# Nanobody variants against a DUF1971 domain-containing protein

The target was a DUF1971 domain-containing protein from Acetobacteraceae.

Target sequence: MKPYRITSEFNEITLPAGLRQRHATKAGVWAVIRILEGTATLVYVDTGEVRHLTPCEPGLIKPEQTHYLKLSGLVRLKLEFYDSDPVHSL

Starting nanobody, numbered sequentially along its chain: QVQLVESGGGLVQAGGSLRLSCAASGFTFNTSDMGWYRQAPGKQRELVAAILPGGGTDYGDSVKGRFTISRGNAKNTVYLQMNSLSVEDTAVYYCARLKIIEHWVFLGANAAYWGQGTQVTVSS

Backbone model:
Amino acid sequence: MKPYRITSEFNEITLPAGLRQRHATKAGVWAVIRILEGTATLVYVDTGEVRHLTPCEPGLIKPEQTHYLKLSGLVRLKLEFYDSDPVHSL
Amino acid sequence: QVQLVESGGGLVQAGGSLRLSCAASGFTFNTSDMGWYRQAPGKQRELVAAILPGGGTDYGDSVKGRFTISRGNAKNTVYLQMNSLSVEDTAVYYCARLKIIEHWVFLGANAAYWGQGTQVTVSS
Repeated sequence: MKPYRITSEFNEITLPAGLRQRHATKAGVWAVIRILEGTATLVYVDTGEVRHLTPCEPGLIKPEQTHYLKLSGLVRLKLEFYDSDPVHSL
Repeated sequence: QVQLVESGGGLVQAGGSLRLSCAASGFTFNTSDMGWYRQAPGKQRELVAAILPGGGTDYGDSVKGRFTISRGNAKNTVYLQMNSLSVEDTAVYYCARLKIIEHWVFLGANAAYWGQGTQVTVSS
């Protein structure tokens, strides 16, 4: 399974503000948050689950799943987008 | 042309209920991401509830468990059932079509289209 899109890198300054507010992927779109350096907190709004993302712990977003990122310090990350469930291919 | 027309607002005593409706036209409703927002005097406009085409819903923390968003695709209408109202729920309530940029649907206070709003006033 390969993503149909990979973003350039973002850091704690360049990450679009909308991604730190409630947002969701469109129908049919999965996203993977890859931490390259540092950490980020992923909050899934629908369940209240909180994930602490690291270079070894990517974040998975299902289609239409509302979430946001919290950043507390230095981070480098990128996003990957898939048109089918990437969990079974990783 | 997109139109969003809210109705159902008014004066209600604390502990009461209201049901808001938003009639939508000018776009394909059943695939659209819709929401309710509110703005109280002196405050920023905030998300109340959102409903996505796949059935996902999201609620502002202060209304979760009291408010329910729903949609009637046959009537091109989105609804907000508001129960257990308190004075803090007094605001102008806006129907919105949510903003989509590339891969994302944004639930922040920067929607793509807004209705004119309907006043809800909760008396103590």

All structures were modelled and all binding effects were predicted from those models, so nothing was measured.

1. The G54I variant was predicted to bind the target far worse than the parent sequence. In CDR2, the backbone of G54 had hydrogen-bonded to target E64. The variant had no reliable pose, but a bulky, branched side chain may have distorted a turn that relied on the flexibility of glycine.

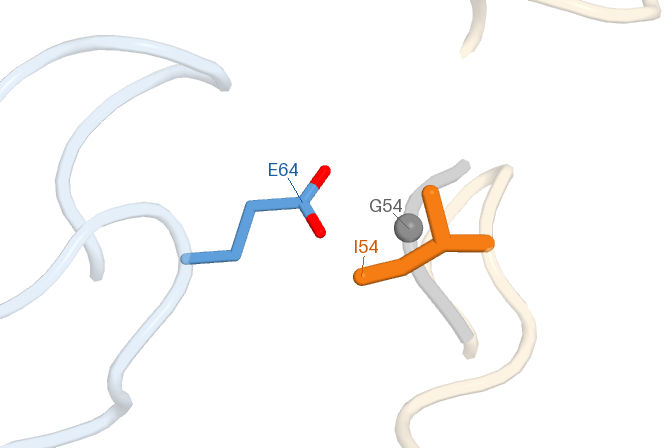
G54I laid onto the parent pose near target E64, with the old side chain gray, the new one orange and the target residue blue. In every panel, a dashed line is a polar contact in that particular model; the text follows the consensus of the predictions, so the two can differ.

2. Predicted binding after I100P+F106N was far worse than that of the parent sequence. In CDR3, I100 had rested against target K26, and F106 against target G18 and H23. The new contacts could not be established. Proline restricts the backbone and asparagine removes a nonpolar ring, so either mutation could have contributed.

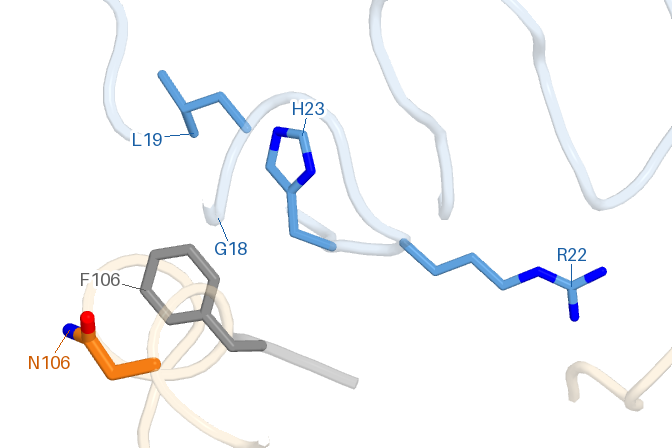
F106N laid onto the parent pose, beside target G18, L19, R22 and H23.

3. D58Y+H103M was predicted to be strongly affinity-reducing. D58 in CDR2 had formed a salt bridge with target R22, while H103 in CDR3 had hydrogen-bonded to target Y4 and touched target R5 and F81. No dependable pose emerged, although the uncharged tyrosine could not have preserved the salt bridge.

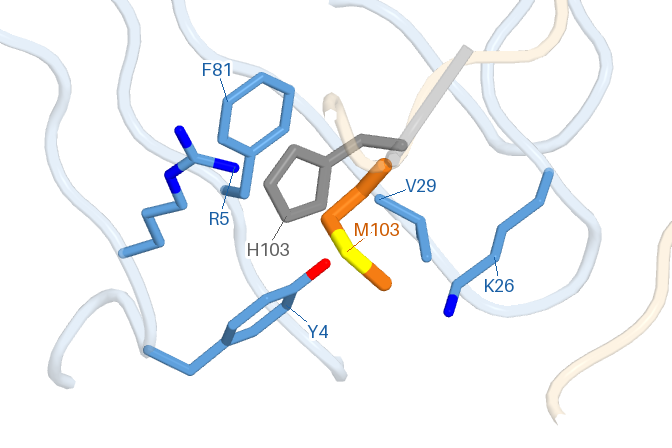
H103M with target Y4, R5, K26, V29 and F81.

4. It appeared from the prediction that W104F+L107N left affinity far lower. In CDR3, W104 had lain against target L19, H23, A24, T25, H67 and F81, and L107 against target R22 and H23. Poorer nonpolar packing was a plausible cause, but the variant's placement was uncertain and the two effects could not be separated.

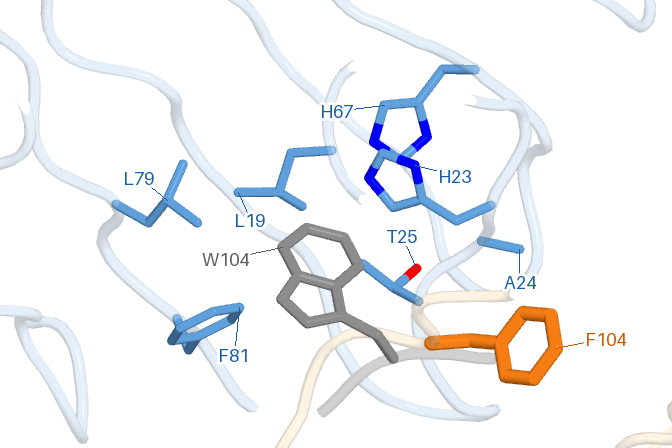
W104F among target L19, H23, A24, T25, H67 and F81.

5. For H103E+V105T, computed affinity was far lower than for the parent sequence. Binder H103 and V105 had made backbone hydrogen bonds with target K26 and A24 respectively, and V105 had also leaned on that lysine. Added charge and polarity may have unsettled this pairing, though no trustworthy pose was available to show it.

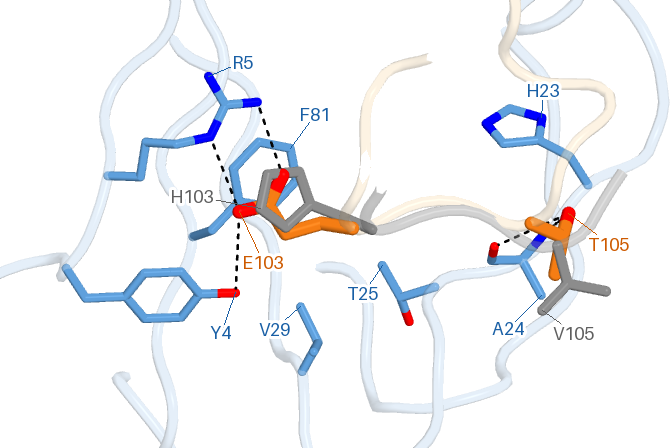
H103E+V105T with target Y4, R5, H23, A24, T25 and F81.

6. The L52F+W104I variant was predicted to bind far better, and it became the parent sequence. F52 in CDR2 kept the leucine's contact with target E64 and also reached target A24. I104 touched less of the target than tryptophan had, but retained target L19, H23 and F81, a largely nonpolar patch suited to isoleucine. Nearby, binder F106 gained packing with target L19, while binder H103 drew away from target R5 and F81. The gain may have come from the added ring, a better-seated CDR3 or both.

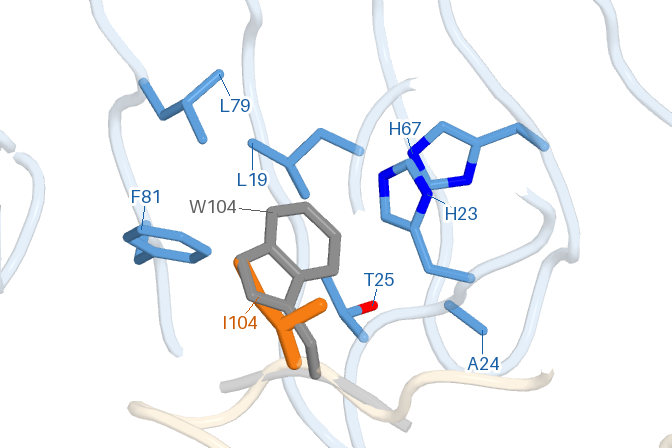
W104I among target L19, H23, A24, T25, H67 and F81.

7. Modelled binding after F52Y+P53S was far worse than that of the parent sequence. Binder F52 had packed against target A24 and E64, whereas P53 had only grazed the latter. The variant could not be placed with confidence, so a poorly accommodated tyrosine hydroxyl remained just one possible explanation.

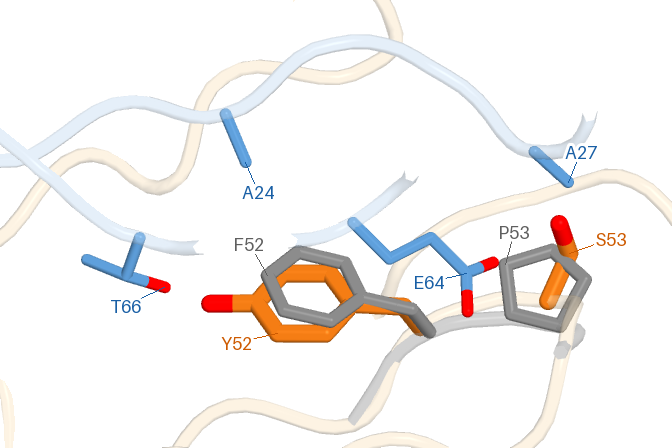
F52Y+P53S laid onto the parent pose, near target A24, A27, E64 and T66.

8. The prediction classed Y59W as strongly affinity-reducing. In CDR2, the backbone of Y59 had hydrogen-bonded to target R22, but that of W59 bonded to target R5 in a shifted pose. Binder D58 lost its salt bridge with target R22, and F52 left target E64, suggesting that the larger ring fitted the original arrangement poorly.

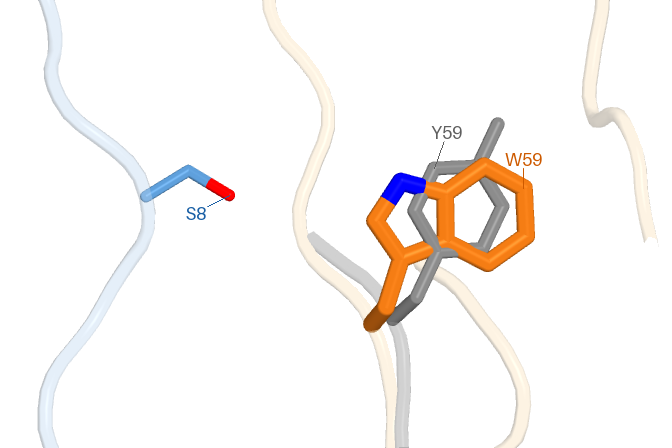
Y59W near target S8, with the parent binder laid onto the new pose.

9. In the model, E102Q+I104L left affinity far lower. In CDR3, E102 had formed a salt bridge with target R5, and I104 had covered the nonpolar patch. The variant adopted a different pose, where Q102 merely brushed target T25 and L104 found no lasting partner. The lost charge, the altered branching or both could have been responsible.

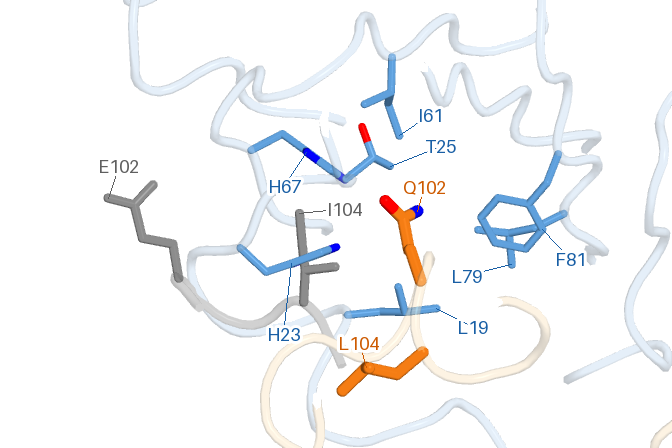
E102Q+I104L near target L19, H23, T25 and F81, with the parent binder laid onto the new pose.

10. For F52H+H103E, predicted affinity was far below that of the parent sequence. Binder E103 kept the hydrogen bonds to target Y4 and K26 and added a salt bridge with target R5. However, the pose shifted, H52 made no stable contact, and binder D58 lost its bridge to target R22. The new ion pair apparently could not offset the losses in CDR2.

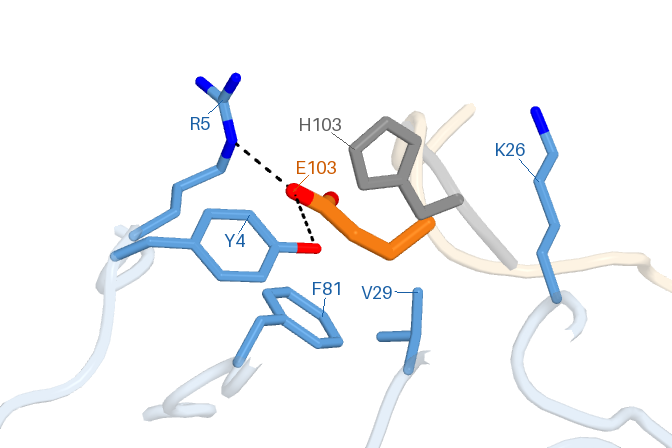
H103E with target Y4, R5, K26, V29 and F81.

11. The I100E variant was predicted to bind better and became the parent sequence. Like isoleucine, the glutamate packed against target K26, but it also formed a salt bridge with this loop lysine. In CDR1, T31 gained a backbone hydrogen bond and D33 a salt bridge to the same residue. Surrounding the positive charge with polar partners probably explained the gain.

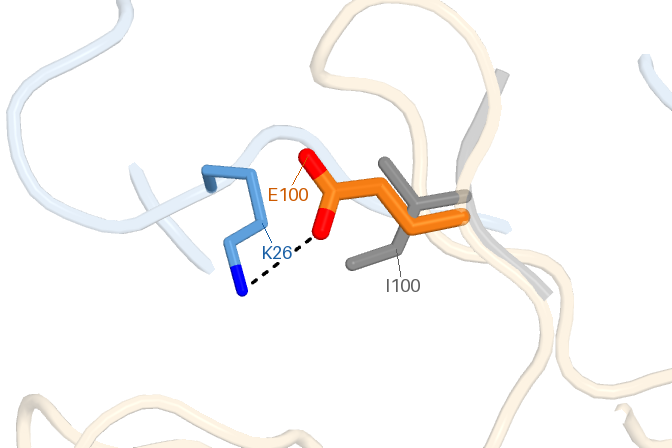
I100E beside target K26.

12. Computed binding after Y59Q+E100K was far worse than that of the parent sequence. Binder Y59 had bonded through its backbone to target R22, and E100 had paired with target K26. The new pose was unresolved. Repulsion between the two lysines was plausible, but losing the tyrosine ring may also have mattered.

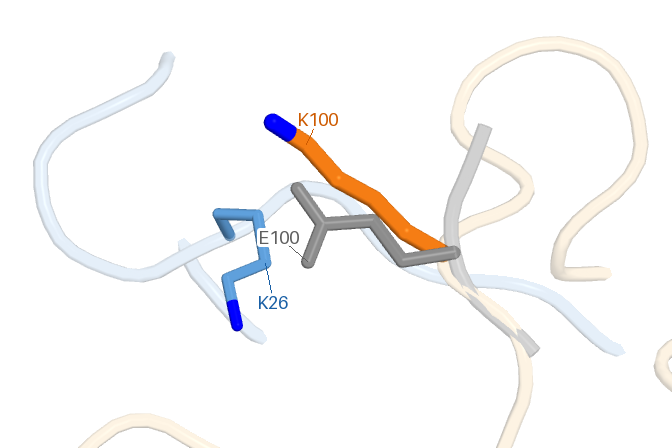
E100K laid onto the parent pose beside target K26.

13. P53S+H103G was predicted to be strongly affinity-enhancing, and both mutations were carried forward. S53, like the proline, touched the target only lightly, now at target K26 and A27 as well as E64. G103 gave up the histidine's contacts with target Y4 and V29 but kept the backbone hydrogen bond to target K26, while binder E100 lost its salt bridge. These contacts did not explain the gain, although either mutation might have relieved loop strain.

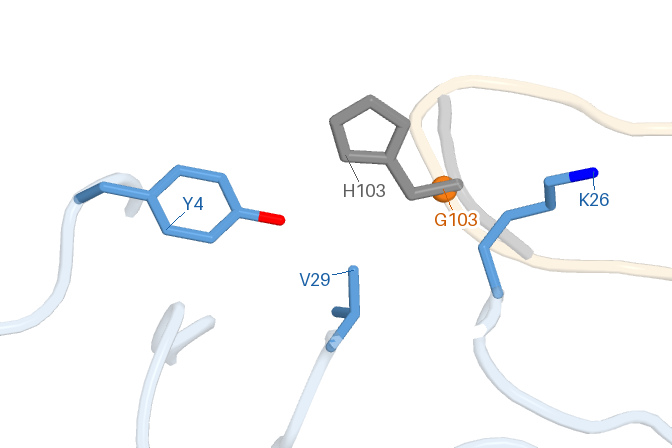
H103G with target Y4, K26 and V29.

14. It appeared from the model that F106N left affinity lower. The binder's phenylalanine had lain against G18 and L19 in a target helix. Asparagine instead hydrogen-bonded to target Q21 and the backbone of target G18. Because such bonds compete with water, they probably repaid only part of the lost nonpolar packing.

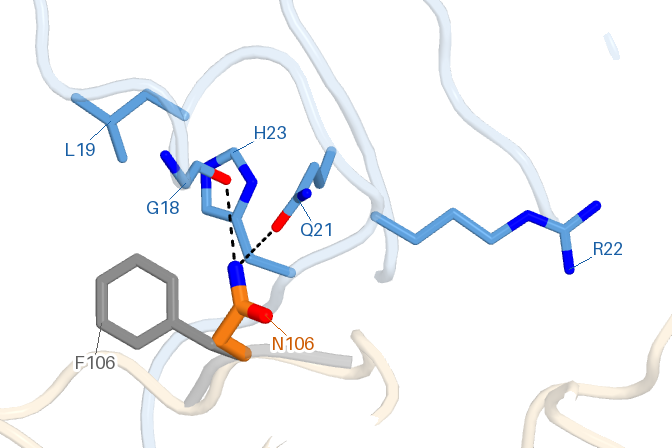
F106N with target G18, L19, Q21, R22 and H23.

15. For E102D+G103D, predicted affinity was similar to that of the parent sequence, which was retained. The shorter D102 still touched target R5 but lost the salt bridge. D103 added a hydrogen bond to target Y4 and packing with target V29, and binder E100 regained its bridge to target K26. Gains and losses may have cancelled.

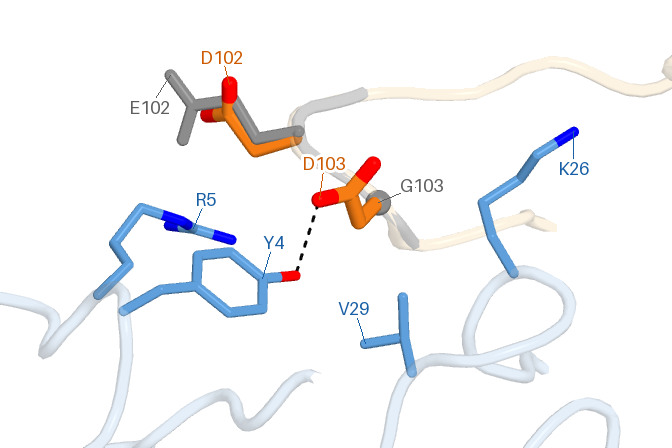
E102D+G103D with target Y4, R5, K26 and V29.

16. The D33K+F106D variant was predicted to bind far worse. Binder D33 had sat near the like-charged target E64, but it had also paired with target K26, which a lysine could not do. F106D replaced the ring against target G18 and L19 with a charge. Either could have been costly, though the variant yielded no credible pose.

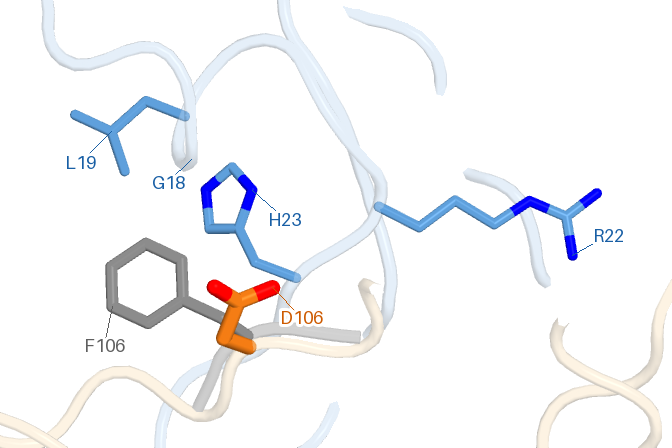
F106D with target G18, L19, R22 and H23.

17. Predicted binding after F52W+Y59R was far worse than that of the parent sequence. W52 still packed against target A24 and E64, and R59 kept the backbone bond to target R22. Binder D58 gained a hydrogen bond to target T66, but binder G55 and G56 lost their backbone bonds to target E64, pointing to a disturbed CDR2 turn.

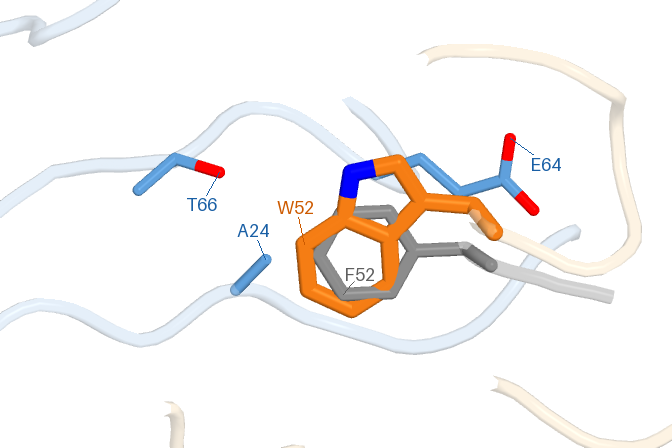
F52W with target A24, E64 and T66.

18. G55N was predicted to be roughly affinity-neutral and was not carried forward. In CDR2, G55 had made a backbone hydrogen bond to target E64, whereas N55 scarcely reached it. This bond alone therefore seemed dispensable.

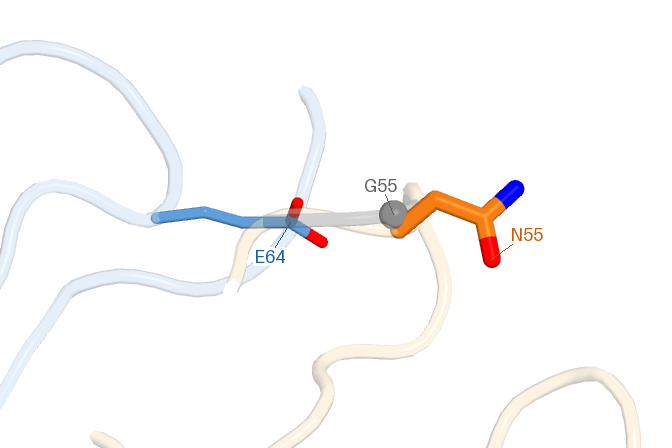
G55N beside target E64.

The best design was design 13, which carried L52F+P53S+I100E+H103G+W104I and was predicted to bind far better than the start, with a confidently modelled interface.

Final sequence: QVQLVESGGGLVQAGGSLRLSCAASGFTFNTSDMGWYRQAPGKQRELVAAIFSGGGTDYGDSVKGRFTISRGNAKNTVYLQMNSLSVEDTAVYYCARLKEIEGIVFLGANAAYWGQGTQVTVSS

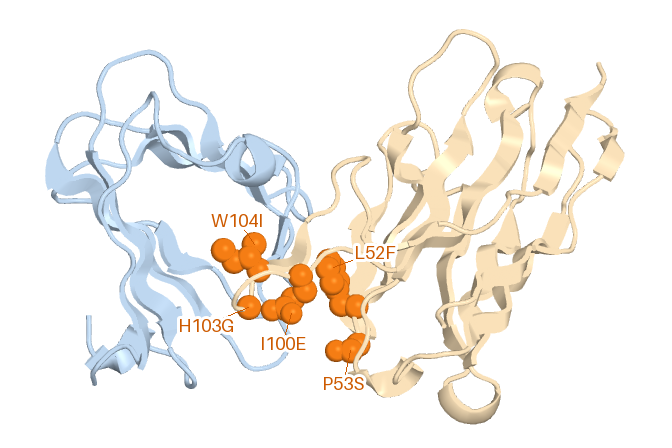
The final complex, with the target pale blue, the binder pale orange and the side chains that differ from the start as orange spheres.

The predictions favored a CDR3 whose backbone at 103, 105 and 107 paired with target K26, A24 and R22, while nonpolar I104 and F106 covered the patch around target L19. Position 103 needed no side chain. Acidic binder residues suited the target's basic ones: D33 and E100 beside K26, D58 and framework D61 beside R22, and E102 beside R5. In CDR2, the preferred arrangement was phenylalanine at 52, tyrosine at 59 and a glycine-rich turn facing target E64. The predictions disfavored bulk at 54, tryptophan at 59 and polar residues at 106. Lysine at 33 or 100, other rings at 52 and leucine at 104 also fared poorly, although each was tested only alongside another mutation.